Researcher: The target is a blue (type 1) copper domain-containing protein from Roseivirga.

Target sequence: MKTIPISFISFILLFFTSSPAQIAENQAIESSIRIQKSQKHIIEIKQLKFIPDYIEVNKGDTITFINNDYVDHDVTEEKTKKWSSSLMKKGSSWSMVAKEDADYYCTLHVIMKGKIRVKK

Starting binder: PEWIRERFEEFKEENEELGTKEERKELYIRFYQELMEEVERRIEENGEDEEEMMQQVQEVLDEMQEMFLAQQ

Predicted starting complex, target first:
């Protein structure tokens, strides 16, 4: 009554690999992925340009600017200056979280402009 | 080196005519791109001093910004 053959135990363990608990855990993981998915975006700074100079993002997405140009730059919100990367030396990067629409520019090279738009 | 300053003075003379804001922006970007191609060539082929040339590039870029703002 107490002893189970090794083959029978292995067979029981194989059935338990698809147990209801395992299925519930997989479903919880899948649901978490669907609820909490923010995206990451790259904007390259090169040749006196932001590349791309227009992006549409979701609120909460991360935007990373990378200075691949030969000269220093910054990324500054244009209307109110409410945020800025400060000086970005060549080869540096700076990240922000998208919260609202923004027009931005480089204060060192004002011909360089870009736009962030948050999807509704 | 004087060649960067000379190149910029030639650019200004050749592009004196009035254009739209967008046309002037494109001319400034193209000038920078062509300038940097020549800087890279001189570093690679002639071993010219990168730091000295980049200081002059920065001075030219500052002047271009002032010109662009004045033409608004």
């Amino acid at each position: 009554m107490k002893t189970i053959p090794i083959s029978f135990i292995s067979f029981i363990l194989l059935f338990f690999t698809s147990s209801p608990a395992q299925i519930a855990e997989n479903q919880a993981i899948e649901s978490s992925i669907r609820i909490q998915k923010s995206q990451k975006h790259i904007i390259e700074i090169k040749q006196l340009k932001f590349i791309p100079d227009y992006i549409e993002v979701n609120k909460g997405d991360t935007i990373t600017f990378i200075n691949n140009d030969y000269v220093d730059h910054d990324v500054t919100e244009e209307k109110t200056k409410k945020w800025s990367s400060s000086l970005m030396k060549k080869g540096s990067s700076w990240s922000m979280v998208a919260k609202e629409d923004a027009d931005y520019y480089c204060t060192l090279h004002v011909i360089m402009k870009g736009k962030i738009r948050v999807k509704k | 080196p004087e060649w960067i300053r000379e190149r910029f003075e030639e650019f200004k003379e050749e592009n004196e005519e009035l254009g739209t804001k967008e046309e002037r922006k494109e001319l400034y970007i193209r000038f920078y791109q062509e300038l940097m191609e020549e800087v890279e060539r001189r570093i690679e082929e002639n071993g010219e001093d990168e730091e000295e040339m980049m200081q002059q590039v920065q001075e030219v870029l500052d002047e271009m910004q002032e010109m662009f703002l004045a033409q608004q």

Modeller: All structures and outcomes here are computed, so they are plausible predictions that no measurement has verified.

Researcher: Binder Tyr32 touches target Gln47, Leu48 and Asp69, Val57 grazes target Val71, Leu61 meets target Val71 and His109, and Gln65 hydrogen-bonds to the target's Thr107–Val110 backbone. How would Tyr32Asp/Val57Phe/Leu61Tyr/Gln65Asn change the interaction?

Modeller: It is predicted to weaken greatly, with no reliable docking. Asp32 may repel target Asp69, though any replacement could contribute.

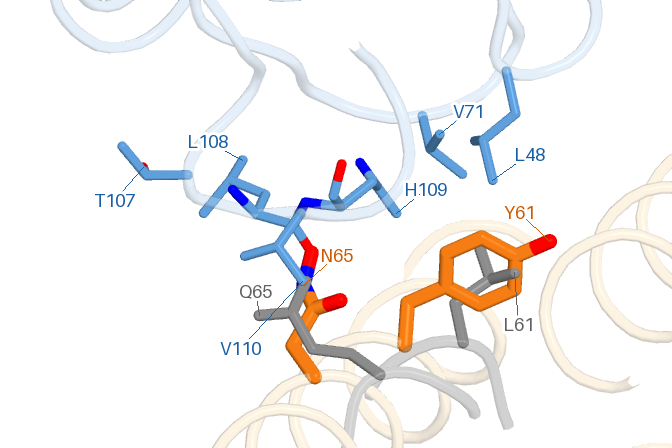
Gln65Asn and Leu61Tyr near target Val71 and Thr107–Val110, with old side chains gray, new ones orange and target residues blue. Throughout, dashed lines are the polar contacts of just the one model drawn; the description keeps to bonds found in a majority of the models.

Researcher: Binder Ile29 rests on target Lys49 and Ile111, Met36 on Tyr70, and Leu69 on Val110. Does Ile29Met/Met36Asn/Leu61Glu/Leu69Tyr leave affinity intact?

Modeller: No, predicted affinity plummets, and no convincing complex forms. Burying a charge at binder position 61 is one possible cost.

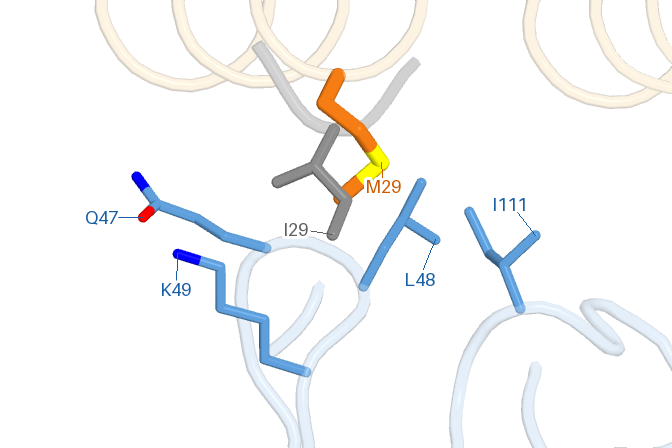
Ile29Met near target Lys49 and Ile111.

Researcher: Binder Met54 lies against target Tyr70. Does binding survive Tyr32Glu/Met54Leu/Leu61Ala/Gln65Asn?

Modeller: No, modelled binding weakens sharply, and the binder's placement is uncertain. Losing both Tyr32 and Leu61 probably removes too much hydrophobic surface.

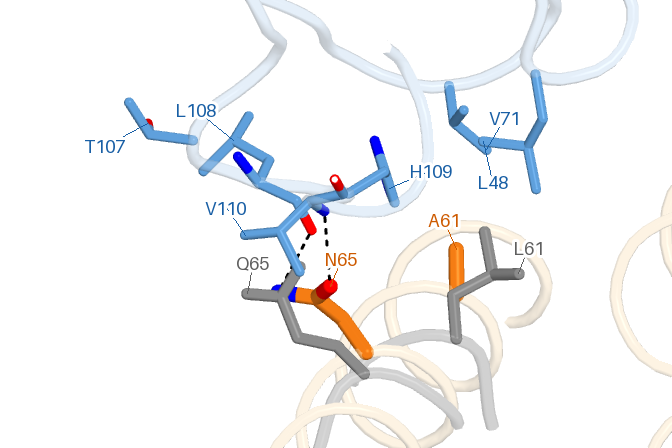
Gln65Asn and Leu61Ala near target Val71 and Thr107–Val110.

Researcher: Would Met54Lys/Gln65Phe, facing target Tyr70 and the Thr107–Val110 loop, bind better or worse?

Modeller: Much worse, the predictions say. Lys54 pairs with target Asp72 but approaches the like-charged target Lys89. Phe65 contacts target His109 and Ile111, yet its ring cannot supply the backbone hydrogen bonds, a likely cost.

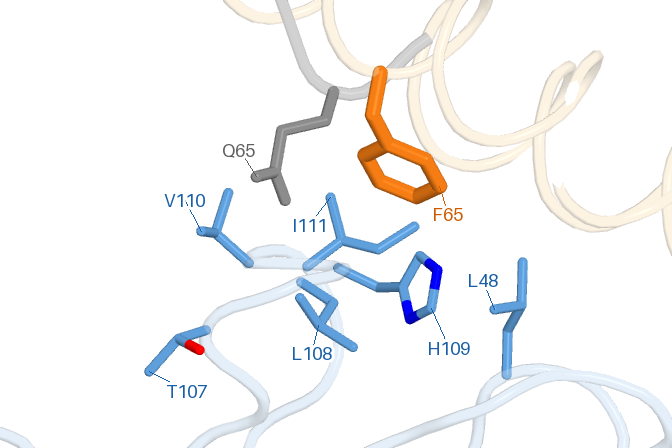
Gln65Phe beside target Thr107–Ile111.

Researcher: Binder Gln65 and Leu69 both touch target Val110. Does Gln65Asn/Leu69Ala outperform the best design so far?

Modeller: No, they are predicted to perform alike, so the starting design stays. Ala69 only brushes target Val110, while Asn65 hydrogen-bonds to the target backbone at Leu108 and Val110. The shorter amide apparently suffices.

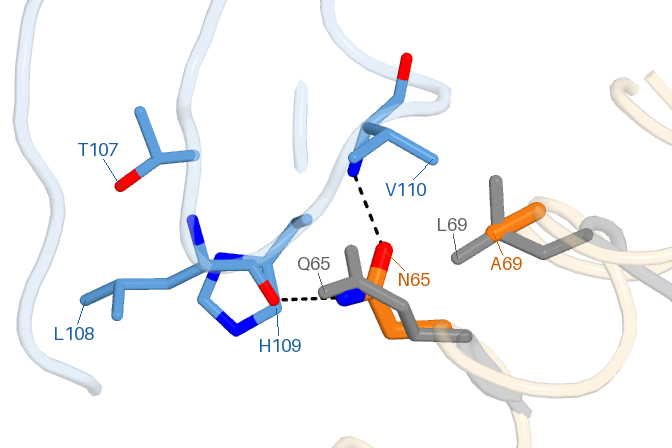
Gln65Asn and Leu69Ala beside target Thr107–Val110.

Researcher: Binder Glu50 forms a salt bridge with target Lys90, and Val57 skims target Val71. How would Glu50Val/Val57Leu change the interaction?

Modeller: It is expected to weaken considerably. Val50 makes no lasting contact, and Leu57 hardly reaches target Tyr70 and Val71. The salt bridge seems to be lost with little in return.

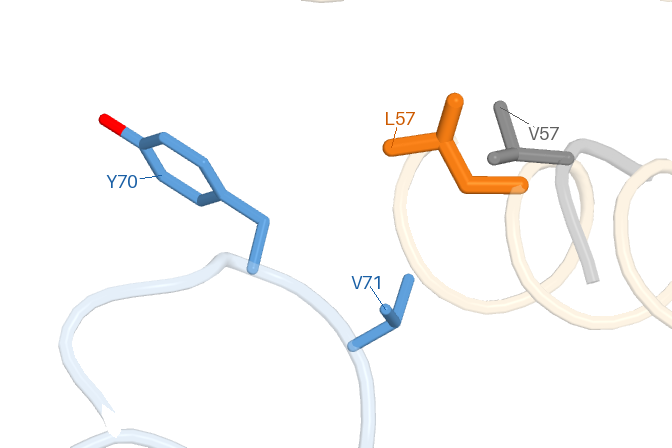
Val57Leu near target Tyr70 and Val71.

Researcher: Binder Lys25 touches target Ile111 and hydrogen-bonds to its backbone. Does Lys25His/Gln65Arg preserve affinity?

Modeller: No, computed affinity drops steeply, without a trustworthy pose. Arginine may be too long to fit against the loop as Gln65 does.

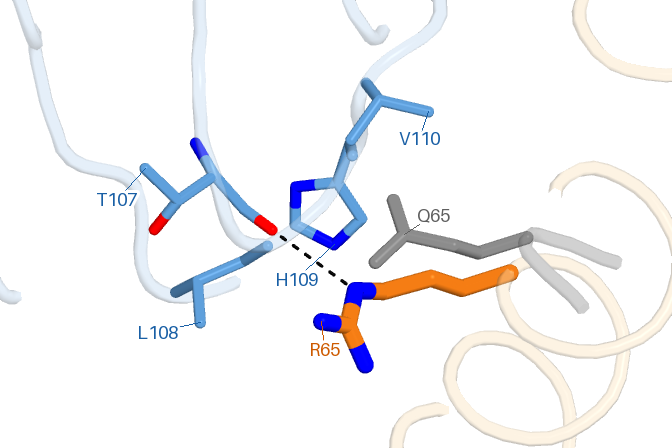
Gln65Arg beside target Thr107–Val110.

Researcher: Binder Tyr32 hydrogen-bonds to target Asp69, and Glu40 to target Tyr70. Does binding survive Tyr32Leu/Glu40Lys intact?

Modeller: No, it is predicted to weaken. The binder docks differently, with Leu32 on target Ile111 and Lys40 grazing target Gln47. Losing both hydrogen bonds may release the original arrangement.

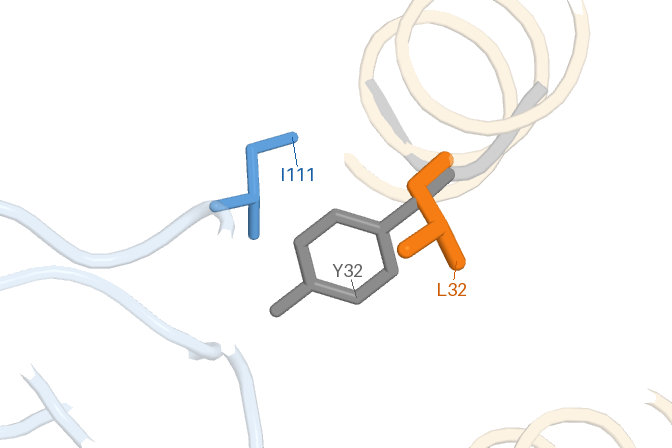
Tyr32Leu near target Ile111, with the old binder laid onto the new pose.

Researcher: Binder Ile29 touches target Lys49 and Ile111, and Gln65 holds the loop. Would Ile29Lys/Gln65Asn bind better or worse?

Modeller: Better, by prediction, making this the best design so far. Lys29 keeps those contacts and adds a hydrogen bond to the target's Ile111 backbone, while Asn65 again bonds to the loop. Lysine's hydrocarbon stem and polar tip may suit this spot, but neither replacement is tested alone.

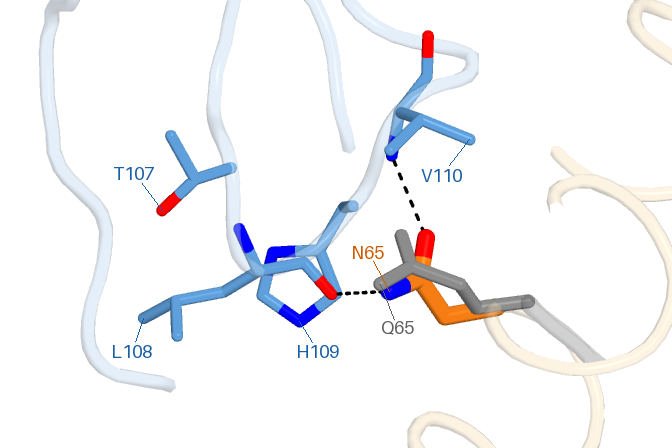
Gln65Asn beside target Thr107–Val110.

Researcher: In that design, binder Lys25 and Phe68 touch target Ile111, while Asn65 and Leu69 meet target Val110. Does Lys25Arg/Asn65Ile/Phe68Glu/Leu69Val outperform it?

Modeller: No, it is predicted to underperform badly. Ile65 touches target His109 and Ile111 without the backbone hydrogen bonds, and Glu68 puts a charge against that same isoleucine. Both look unfavorable.

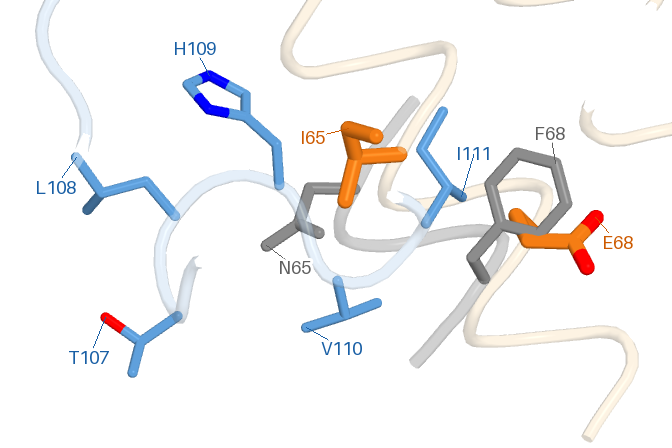
Asn65Ile and Phe68Glu beside target Thr107–Ile111.

Researcher: Binder Arg7 and Glu37 make no sustained target contact. How would Arg7Leu/Glu37Asp change the interaction?

Modeller: It would weaken greatly, according to the model. Neither new residue engages the target, and although binder Lys29 loses its hydrogen bond, the contacts don't explain so large a fall.

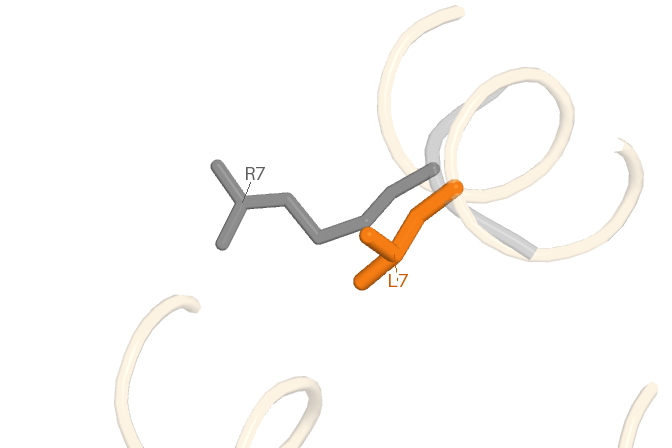
Arg7Leu, with no target residue close enough to draw.

Researcher: Binder Glu40 hydrogen-bonds to target Tyr70, and Asn65 to the loop. Does Glu40Tyr/Asn65Gln leave affinity intact?

Modeller: No, predicted affinity drops. Gln65 regains its original bonds, but Tyr40 only leans on target Tyr70, and binder Lys29 loses its hydrogen bond. Those losses may outweigh the gain.

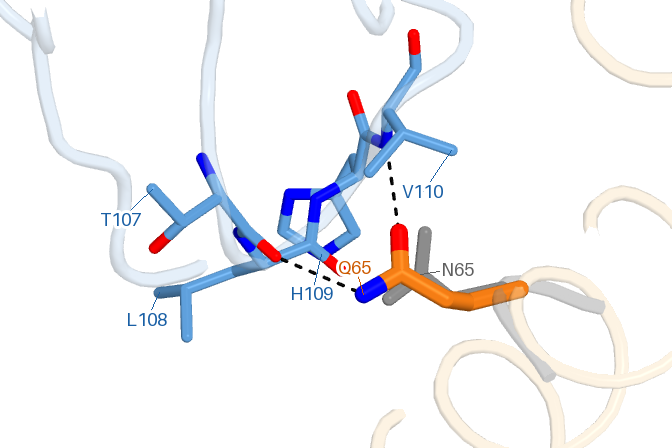
Asn65Gln beside target Thr107–Val110.

Researcher: Binder Lys25 touches target Ile111, Tyr32 bonds to target Asp69, and Met36 and Glu40 meet target Tyr70. Does binding survive Lys25Val/Tyr32Phe/Met36Gln/Glu40Trp?

Modeller: No, modelled binding deteriorates severely, with no dependable docking. Phe32 lacks the hydroxyl that reaches target Asp69, one possible cause among several.

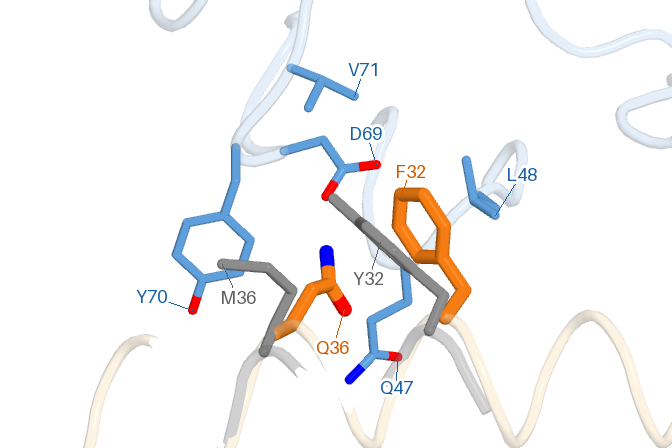
Tyr32Phe and Met36Gln near target Gln47, Asp69 and Tyr70, with the variant laid onto the earlier pose.

Researcher: Binder Lys29 bonds to target Ile111. Would Lys29Gln/Tyr32Thr/Met36Tyr/Glu40Val, also changing those partners of target Asp69 and Tyr70, bind better or worse?

Modeller: Neither, it should be similar in the predictions, and it isn't kept. The pose shifts, putting Gln29 and Thr32 on target Ile111 and Val40 on target Tyr70. Tyr36 takes over Tyr32's contacts with target Gln47, Leu48 and Asp69, suggesting that the ring can come from the next helical turn.

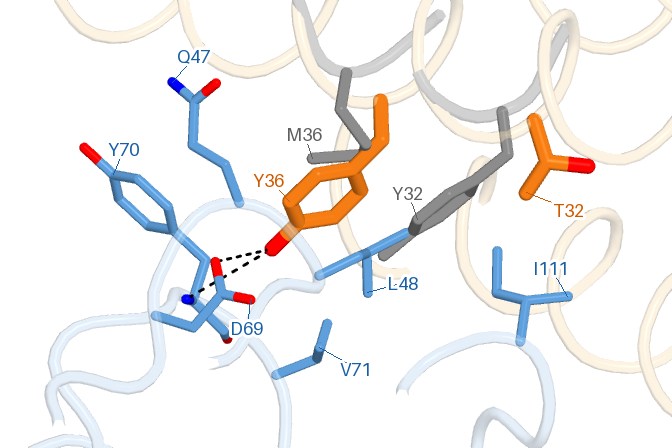
Met36Tyr and Tyr32Thr near target Leu48, Asp69 and Ile111, with the old binder laid onto the new pose.

Researcher: Binder Tyr28 has no steady contact, while Gln33, Met54 and Phe68 touch target Gln47, Tyr70 and Ile111 respectively. Does Tyr28Thr/Gln33Asp/Met54Ala/Phe68Tyr outperform the best design so far?

Modeller: Yes, by a wide predicted margin, and it takes that place. Thr28 reaches target Ile111, Asp33 forms a salt bridge with target Lys49, Ala54 still touches target Tyr70, and Tyr68 covers target Val110 and Ile111. The pose shifts, bringing binder Tyr32 onto target His109 and Ile111, though Lys29 loses its hydrogen bond. Charge pairing and closer packing probably share the credit.

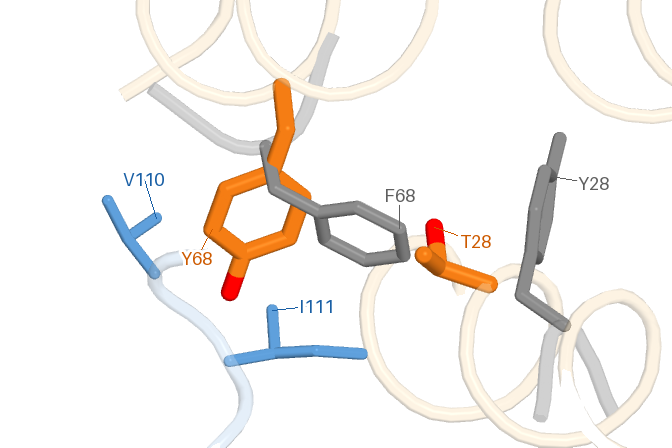
Phe68Tyr and Tyr28Thr near target Val110 and Ile111.

Researcher: In this new design, binder Arg42 and Asp62 don't engage the target. How would Arg42His/Asp62Ala change the interaction?

Modeller: Predictions suggest little change, so it isn't adopted. Both positions stay out of contact, which may explain the tolerance. Binder Glu40 trades target Lys46 and Gln47 for Tyr70.

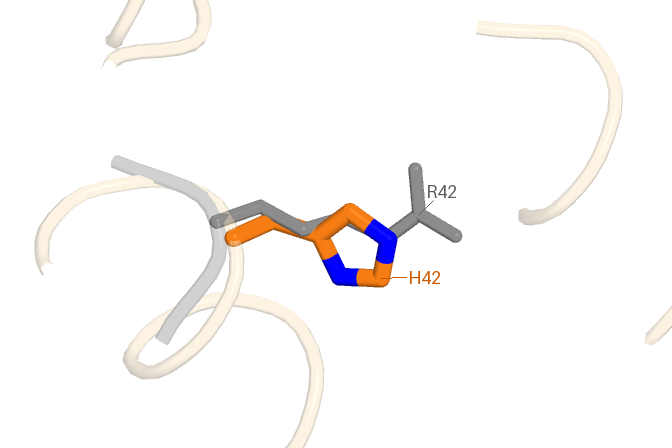
Arg42His, with no target residue close enough to draw.

Researcher: Binder Ala54 touches target Tyr70, and Asn65 bonds to the backbone of target Leu108 and Val110. Does Ala54Thr/Asn65Ser preserve affinity?

Modeller: No, expected affinity falls sharply. Thr54 keeps its contact, but Ser65 scarcely reaches target Leu108 and is probably too short to bridge the loop. The pose shifts, and binder Asp33 loses its salt bridge.

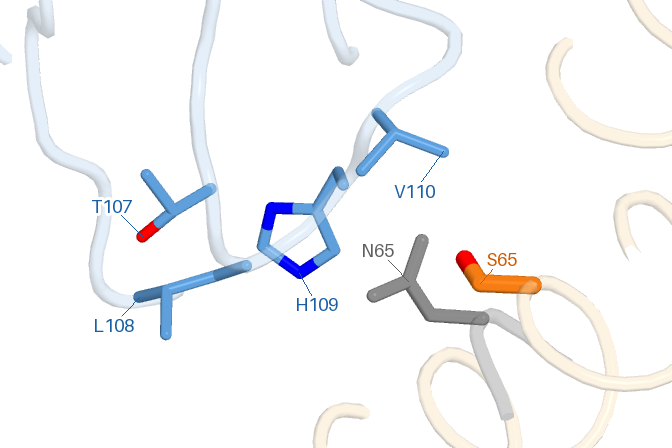
Asn65Ser beside target Thr107–Val110.

Researcher: Binder Ile43 rests on target Tyr70, and Leu69 on target Val110. Does binding survive Ile43Lys/Leu69Trp?

Modeller: No, it is predicted to weaken drastically, with no credible pose. Lysine may suit the tyrosine ring poorly, or tryptophan may crowd the loop.

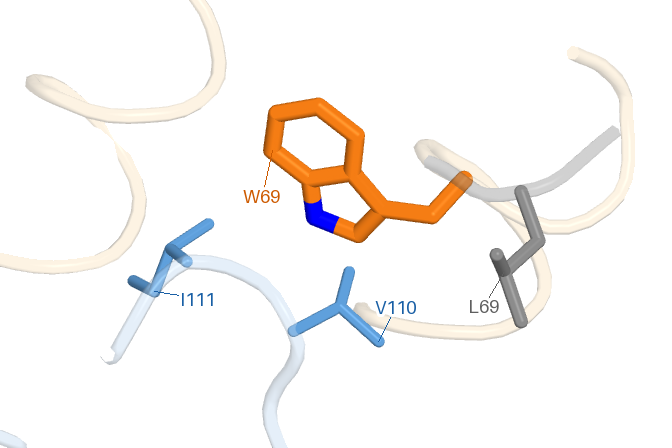
Leu69Trp near target Val110 and Ile111.

Researcher: Which design is best overall?

Modeller: The candidate carrying Tyr28Thr/Ile29Lys/Gln33Asp/Met54Ala/Gln65Asn/Phe68Tyr, which has a confidently modelled interface and is predicted to bind far better than the start.

Final binder: PEWIRERFEEFKEENEELGTKEERKELTKRFYDELMEEVERRIEENGEDEEEMAQQVQEVLDEMNEMYLAQQ

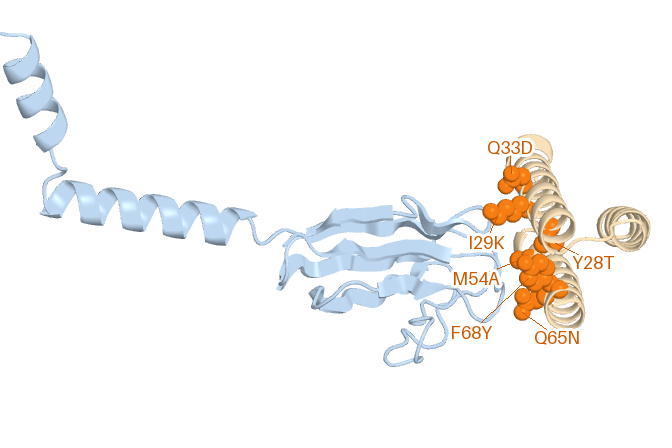
The final complex, with the target pale blue, the binder pale orange and side chains that differ from the start as orange spheres.

Researcher: What does this target want from a binder?

Modeller: The predictions favor an amide, Asn or Gln, at binder position 65 to hydrogen-bond with the backbone around target Leu108 and Val110. They favor packing around it, with binder Tyr32 and Leu61 on target Leu48 and His109, and Thr28, Lys29 and Tyr68 on target Ile111. Nonpolar binder residues Met36, Val39, Ile43 and Ala54 cover target Tyr70, while Gln58 bonds to target Asp72. Acidic binder residues Asp33, Glu40 and Glu50 pair with target Lys49, Lys46 and Lys90.

The predictions argue against giving up the amide at binder position 65, removing Tyr32 without a substitute ring, replacing Leu61, or putting large aromatics at position 69. Every candidate changes several residues, so these preferences remain inferences.